Student: The target is an Xcc1710-like domain-containing protein from Gammaproteobacteria.

Target sequence: MKFSADLIDSPYLITAYEAGRIRLGEETLEHNLLLMPERLREPWPVQAIGELTPEMLEQFIAHRPDVVLFGTGAQQQFPPPALFAPLMKAGIGHEVMSTAAACRTYNILMGEGRPVLAALIL

Starting minibinder: MRYYRLAAVVEQLEKLGRLGPGSGSLDPDNERAVRRFLDEQIAAATDPDDREAIEALKRILFRR

Modelled complex:
């Protein structure tokens, strides 16, 4: 497979993903990740979607996303709907999907210029 | 390691005015064209992760 040599190679663009590993631009990371285009790129100290609480999600509001993508790992997982109440109250959309799908969706929304926050379990 | 590969979706969205500088959700004909294109990509998708991503994108773009 050949990656495009376009020189707009952002460290916020997801260029590869597999279980346990993600490539951002030319850098490979092996930790769970919070990611927003040009705004946020930091380790996410969560090991499983089941550890999440509404209080933890309230902290995403300060980043002012219009949508949060939850990548739940190799397989999609379905947390209880009440978890997302703080985002819904703040008018912030959310989607829950496999991390592979989240990576693809994130890149498209980044191209749309939308303030997407990806919360990814690798 | 799998690279993200929705280049055709991105290119078509740019042609329909959904991406790039000065792009926007401007008129109903463009929105219908984007929706039809995404429905076709979902129907044609062979990779379940691509299908899931395009379905989520459709929900995000047209939820409002």
């Amino acid at each position: 497979m050949k990656f495009s040599a376009d020189l707009i190679d952002s460290p916020y663009l997801i260029t590869a993903y597999e279980a346990g590993r993600i490539r951002l631009g030319e850098e490979t990371l092996e930790h769970n990740l919070l990611l927003m285009p040009e705004r946020l790129r930091e380790p996410w100290p969560v090991q499983a979607i089941g550890e999440l609480t509404p209080e933890m999600l309230e902290q995403f509001i300060a980043h002012r996303p219009d949508v949060v993508l939850f990548g739940t790992g190799a397989q999609q997982q379905f947390p209880p709907p009440a978890l997302f109440a703080p985002l819904m109250k703040a008018g912030i959309g959310h989607e829950v999907m496999s991390t592979a799908a989240a990576c693809r969706t994130y890149n498209i929304l980044m191209g749309e210029g939308r303030p997407v926050l990806a919360a990814l379990i690798l | 390691m799998r690279y993200y590969r929705l280049a055709a979706v991105v290119e078509q969205l740019e042609k329909l005015g959904r991406l790039g500088p000065g792009s926007g959700s401007l008129d109903p004909d463009n929105e219908r064209a984007v929706r039809r294109f995404l429905d076709e990509q979902i129907a044609a998708a062979t990779d379940p992760d691509d299908r899931e991503a395009i379905e989520a994108l459709k929900r995000i773009l047209f939820r409002r």

Tutor: Every structure and outcome here is predicted, and none rests on a binding measurement.

Student: What happens with Tyr3 to His, Asp49 to Gly, Glu52 to Thr and Leu57 to Met in the binder?

Tutor: The variant ranks lower. Neither it nor the starting design can be placed reliably on the target, so contacts offer no explanation. The start remains the parent.

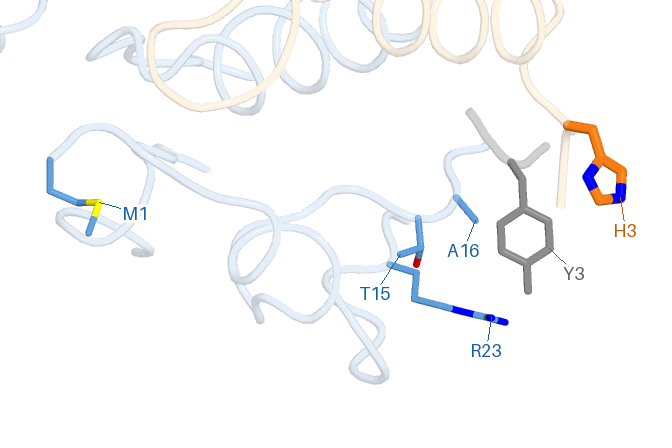
Tyr3 to His near the target's Thr15 and Ala16, with the old side chain gray, the new one orange and target residues blue. The close-ups each come from a single predicted structure, whose polar contacts are dashed; the text counts only contacts that most of the models share.

Student: What about Arg18 to Val with Glu52 to Gln?

Tutor: A predicted gain, making this the parent. The binder now has a defined position. Gln52, in helix 3, lies against the target's Gln76 and Ala101 and hydrogen-bonds to its Ser98 backbone. An amide can donate a hydrogen bond where a carboxylate cannot, which may help. Val18 makes no lasting contact, but the two effects aren't separated.

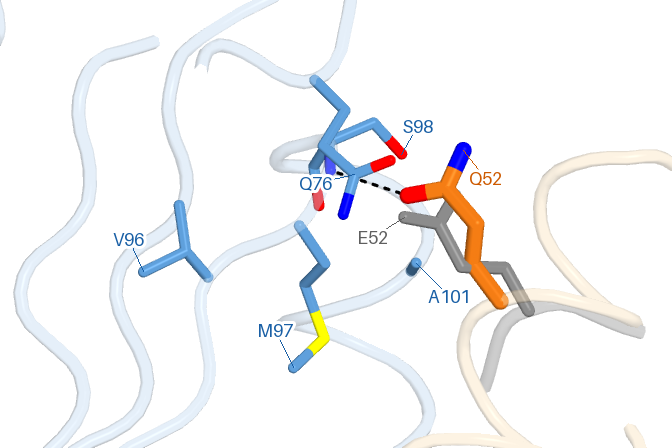
Glu52 to Gln, with the target's Gln76, Ser98 and Ala101.

Student: Gln12 to Val and Asp50 to Asn?

Tutor: The modelled interaction gets weaker. Position 12 stays off the target either way. In helix 3, Asp50's salt bridge with the target's Arg104 becomes a hydrogen bond from neutral Asn, so lost charge attraction is a plausible cause.

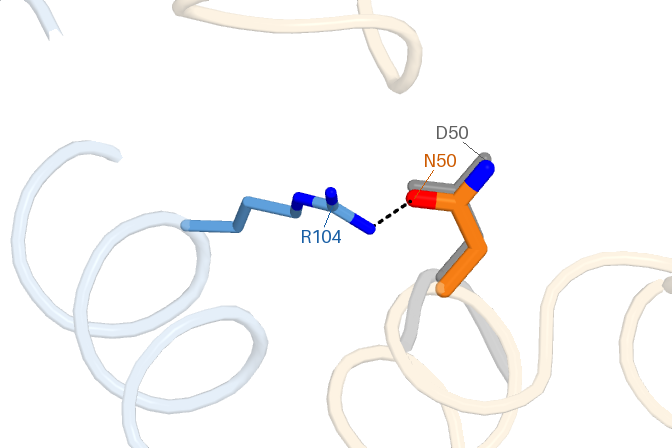
Asp50 to Asn beside the target's Arg104.

Student: How do Arg5 to Tyr and Gln52 to Trp fare?

Tutor: They bring a large predicted loss, and the binder's placement becomes uncertain. Arg5 rested against the target's Arg104 despite their matching charges. Trp may be too bulky for the spot Gln52 fills, though either replacement could be responsible.

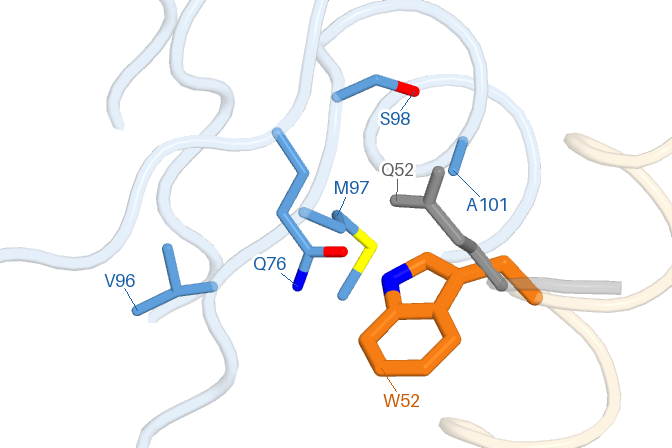
Gln52 to Trp near the target's Gln76, Ser98 and Ala101.

Student: And Arg5 to Asp with Gln52 to Leu?

Tutor: That ranks lower. Asp5 might be expected to pair with the target's Arg104, but finds no stable partner. Leu52 only grazes the target's Gln76 and Ala101, and its side chain cannot hydrogen-bond to Ser98. Contacts also shift around the binder's N-terminus, so the cause is unresolved.

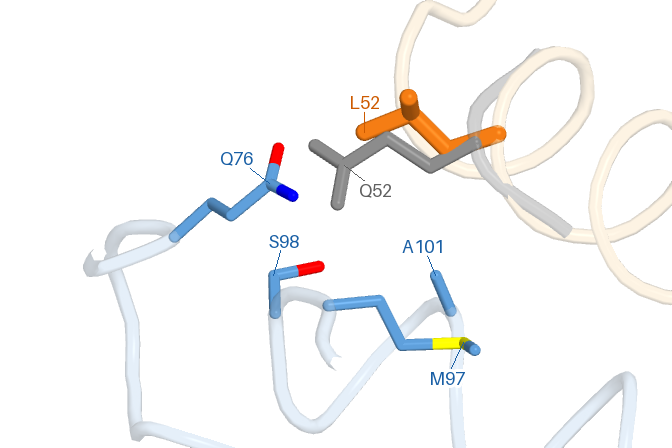
Gln52 to Leu, with the target's Gln76, Ser98 and Ala101.

Student: What comes of Asp50 to Ala and Leu57 to Phe?

Tutor: They are predicted to destabilize the complex greatly, leaving no dependable binding arrangement. Ala50 cannot form the salt bridge with the target's Arg104, and Phe may crowd the place where Leu57, in helix 3, meets the target's Ile108. Either or both could matter.

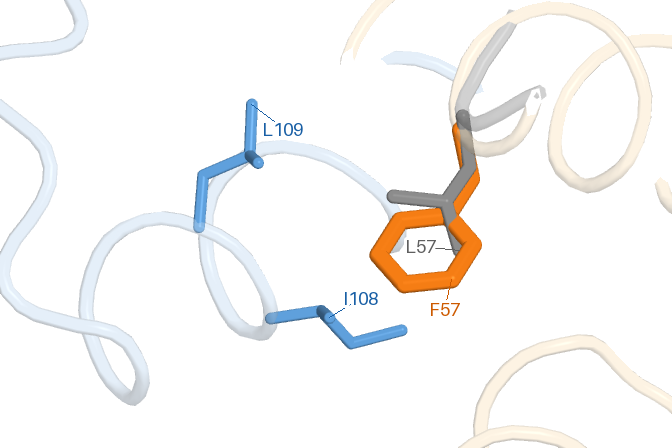
Leu57 to Phe near the target's Ile108 and Leu109.

Student: Met1 to His by itself?

Tutor: It is computed to be unfavorable. Met1 brushed the target's Thr15, whereas His1 has no consistent contact. The binder's Tyr3 also leaves Thr15, while its Leu6 meets the target's Arg104, suggesting that the N-terminal loop rearranges.

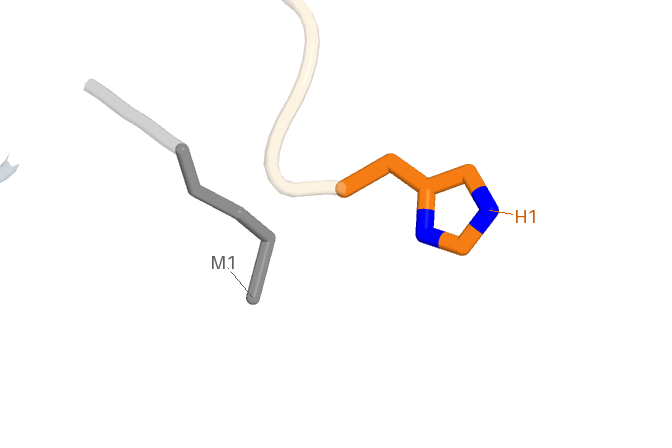
Met1 to His, with the old binder overlaid on the new pose and no target residue close enough to draw.

Student: Ala7 to Gly with Arg59 to Gln?

Tutor: The pair ranks lower. Gln59, in helix 3, still touches the target's Glu95 but lacks arginine's salt bridge to it. Position 7 has no persistent contact in either version, although glycine could loosen helix 1.

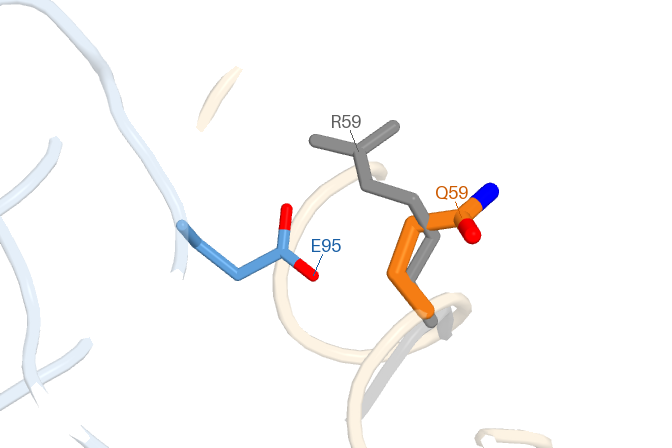
Arg59 to Gln beside the target's Glu95.

Student: What does Asp47 to Thr do?

Tutor: The modelled interaction gets much weaker, and the binder no longer settles in a clear position. Asp47, in the loop before helix 3, formed a salt bridge with the target's Arg104. Threonine is uncharged, and since nothing else is replaced, that pairing looks important.

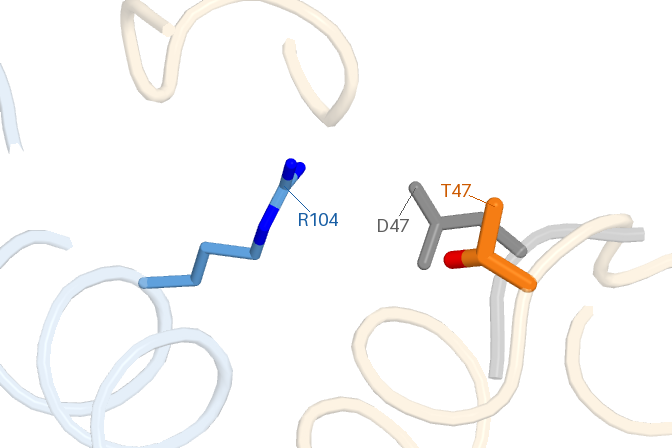
Asp47 to Thr beside the target's Arg104.

Student: And Glu14 to Arg?

Tutor: This is predicted to stabilize the complex and becomes the parent. Glu14, in helix 1, touched the target's Lys2 but sat near its negatively charged Glu112. Arg14 forms a salt bridge with Glu112 instead. Turning repulsion into attraction apparently outweighs the packing that the binder's Ala53 and Ala56 lose.

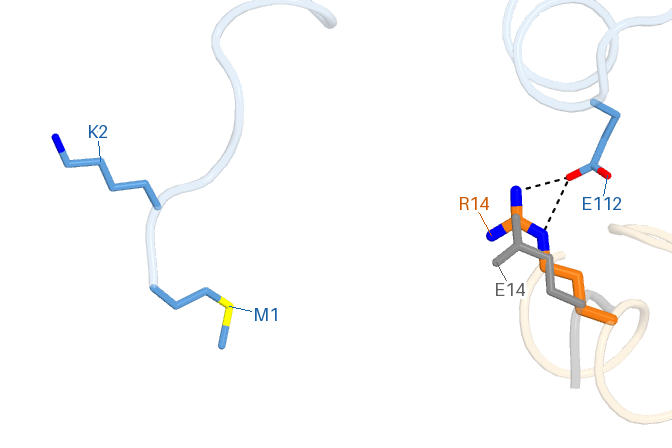
Glu14 to Arg, with the target's Lys2 and Glu112.

Student: What about Arg2 to Leu with Ser23 to Ala?

Tutor: The variant ranks higher and is carried forward. Arg2 only skimmed the target's Arg104, while Leu2 nestles against its Ile14, Thr15 and Ala16, a patch suited to a nonpolar side chain. The binder's Tyr3 also gains the target's Ile8 and Leu13. Position 23 remains out of contact, making Leu2 the likelier contributor, though it isn't tested alone.

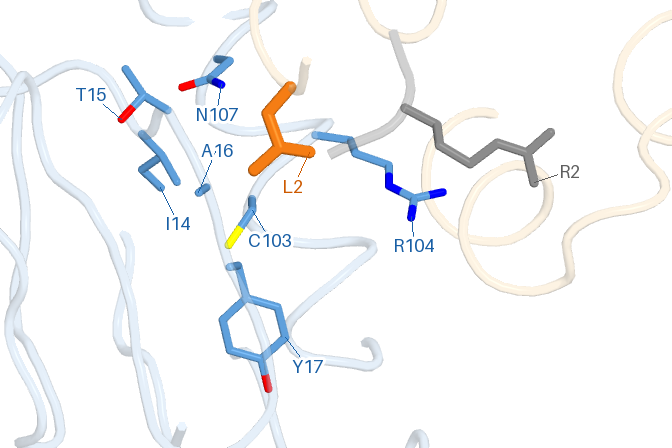
Arg2 to Leu, with the old binder overlaid on the new pose, showing the target's Ile14, Thr15, Ala16 and Arg104.

Student: Val10 to Thr?

Tutor: A predicted loss. Val10, in helix 1, sat against the target's Ile108, which the similarly sized but polar threonine hardly reaches. The binder's Arg14 and Gly20 also lose their bonds to the target's Glu112, despite new contacts along helix 3. A hydrophobic side chain here seems to help seat this region.

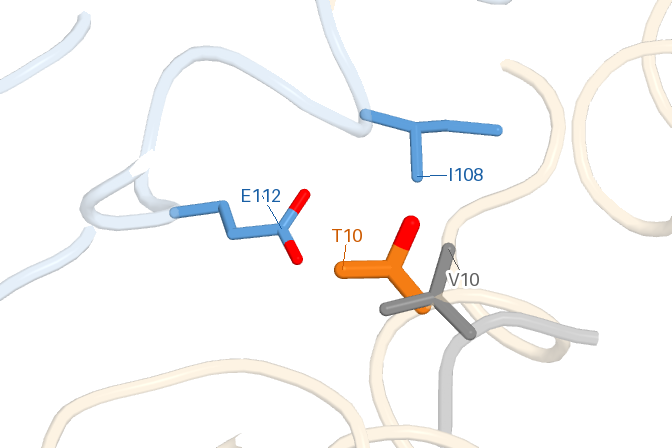
Val10 to Thr near the target's Ile108 and Glu112.

Student: How about Leu2 to Phe and Leu61 to Glu?

Tutor: They are computed to be strongly unfavorable. Glu61, in helix 3, gains a salt bridge with the target's Arg114, which leucine scarcely touched. But Phe2 leaves the patch around the target's Thr15, and the binder's Tyr3 loses the target's Ile8 and Leu13. That lost packing may outweigh the new charge pair.

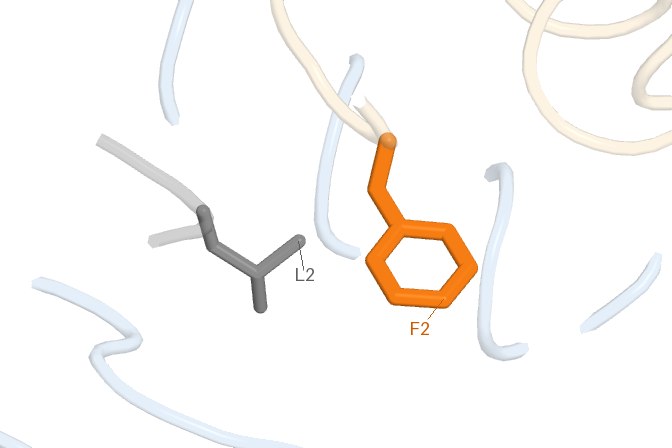
Leu2 to Phe, with the old binder overlaid on the new pose and no target residue near enough to show.

Student: Met1 to His, Pro21 to Ala, Asp27 to Thr and Arg36 to Glu together?

Tutor: The modelled interaction gets stronger, giving a new parent. His1 now rests on the target's Thr15, Leu2 makes a backbone hydrogen bond with that residue's backbone, and Tyr3 bonds to the target's Ser4 backbone. The other replaced positions stay off the target. His1 alone ranked lower in an earlier parent, so it may depend on Leu2, or the other replacements may supply the gain.

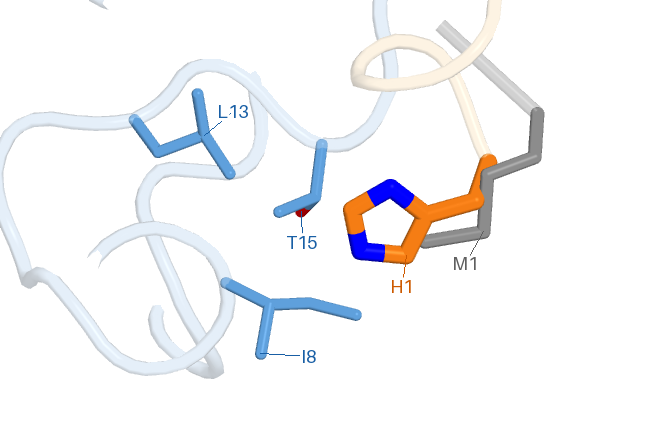
Met1 to His, with the target's Ile8, Leu13 and Thr15.

Student: Leu19 to Tyr with Ile60 to His?

Tutor: This ranks far lower. Tyr19 loosens the loop's contact with the target's Glu112, and the binder's Arg14 loses its salt bridge there. Ile60, in helix 3, fitted against the target's Val67, Glu95 and Leu109. His60 keeps Val67 and hydrogen-bonds to the target's Arg114, but gives up the other two. A polar ring may suit this largely hydrophobic spot poorly, though Tyr19 could contribute too.

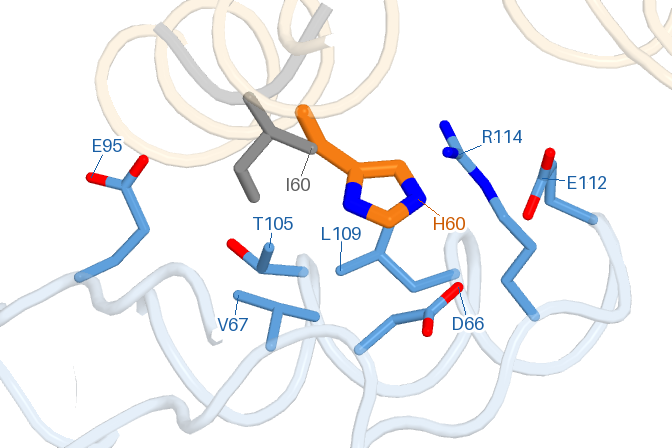
Ile60 to His among the target's Val67, Glu95, Leu109 and Arg114.

Student: And Ala53 to Leu with Arg64 to Asn?

Tutor: The predicted loss is large. Ala53, in helix 3, touched the target's Ala101, while Leu53 reaches its Arg104, Thr105 and Ile108 instead. Asn64 drops arginine's hydrogen bond to the target's Asp66 backbone, and the binder's first three residues lose contacts too. The larger leucine may shift the whole binder, but its effect isn't isolated.

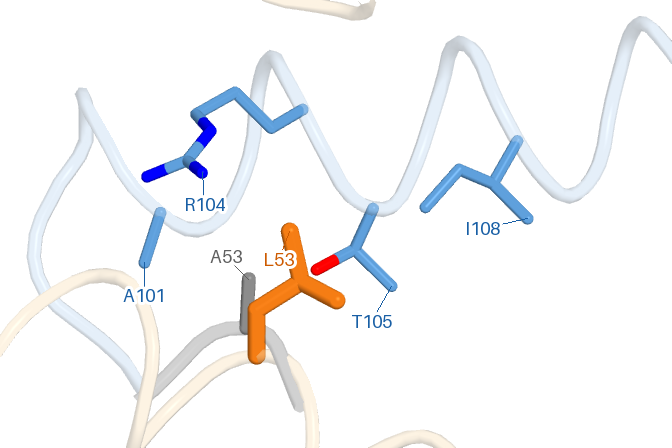
Ala53 to Leu near the target's Ala101, Arg104, Thr105 and Ile108.

Student: Which design is best overall?

Tutor: The one combining His1, Leu2, Arg14, Val18, Ala21, Ala23, Thr27, Glu36 and Gln52. It ranks far above the start, with a confidently predicted interface.

Final sequence: HLYYRLAAVVEQLRKLGVLGAGAGSLTPDNERAVREFLDEQIAAATDPDDRQAIEALKRILFRR

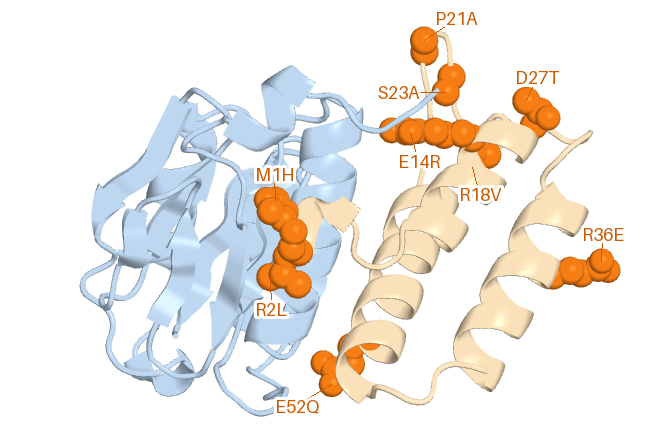
The final complex, with the target pale blue, the binder pale orange and side chains that differ from the start as orange spheres.

Student: So what does this target want from a binder?

Tutor: The predictions favor complementary charges around a hydrophobic center. The binder's Asp47 and Asp50 pair with the target's Arg104, its Arg14 with Glu112, and its Arg59 and Arg63 with Glu95. Between them, nonpolar Leu6, Val10 and Leu57 cover the target's Ile108, and Ile60 meets its Val67 and Leu109. At the binder's N-terminus, Leu2 lies along the target strand at Thr15, and Tyr3 covers the target's Ile8 and Leu13.

Single replacements give the clearest support, for an acid at binder position 47, a positive charge at 14 and a hydrophobic side chain at 10. Combined replacements suggest, less firmly, keeping an amide at 52 and a small residue at 53. The predictions favor avoiding neutral replacements at the salt bridges, large aromatics at 2, 19, 52 and 57, and polar side chains at 10 and 60.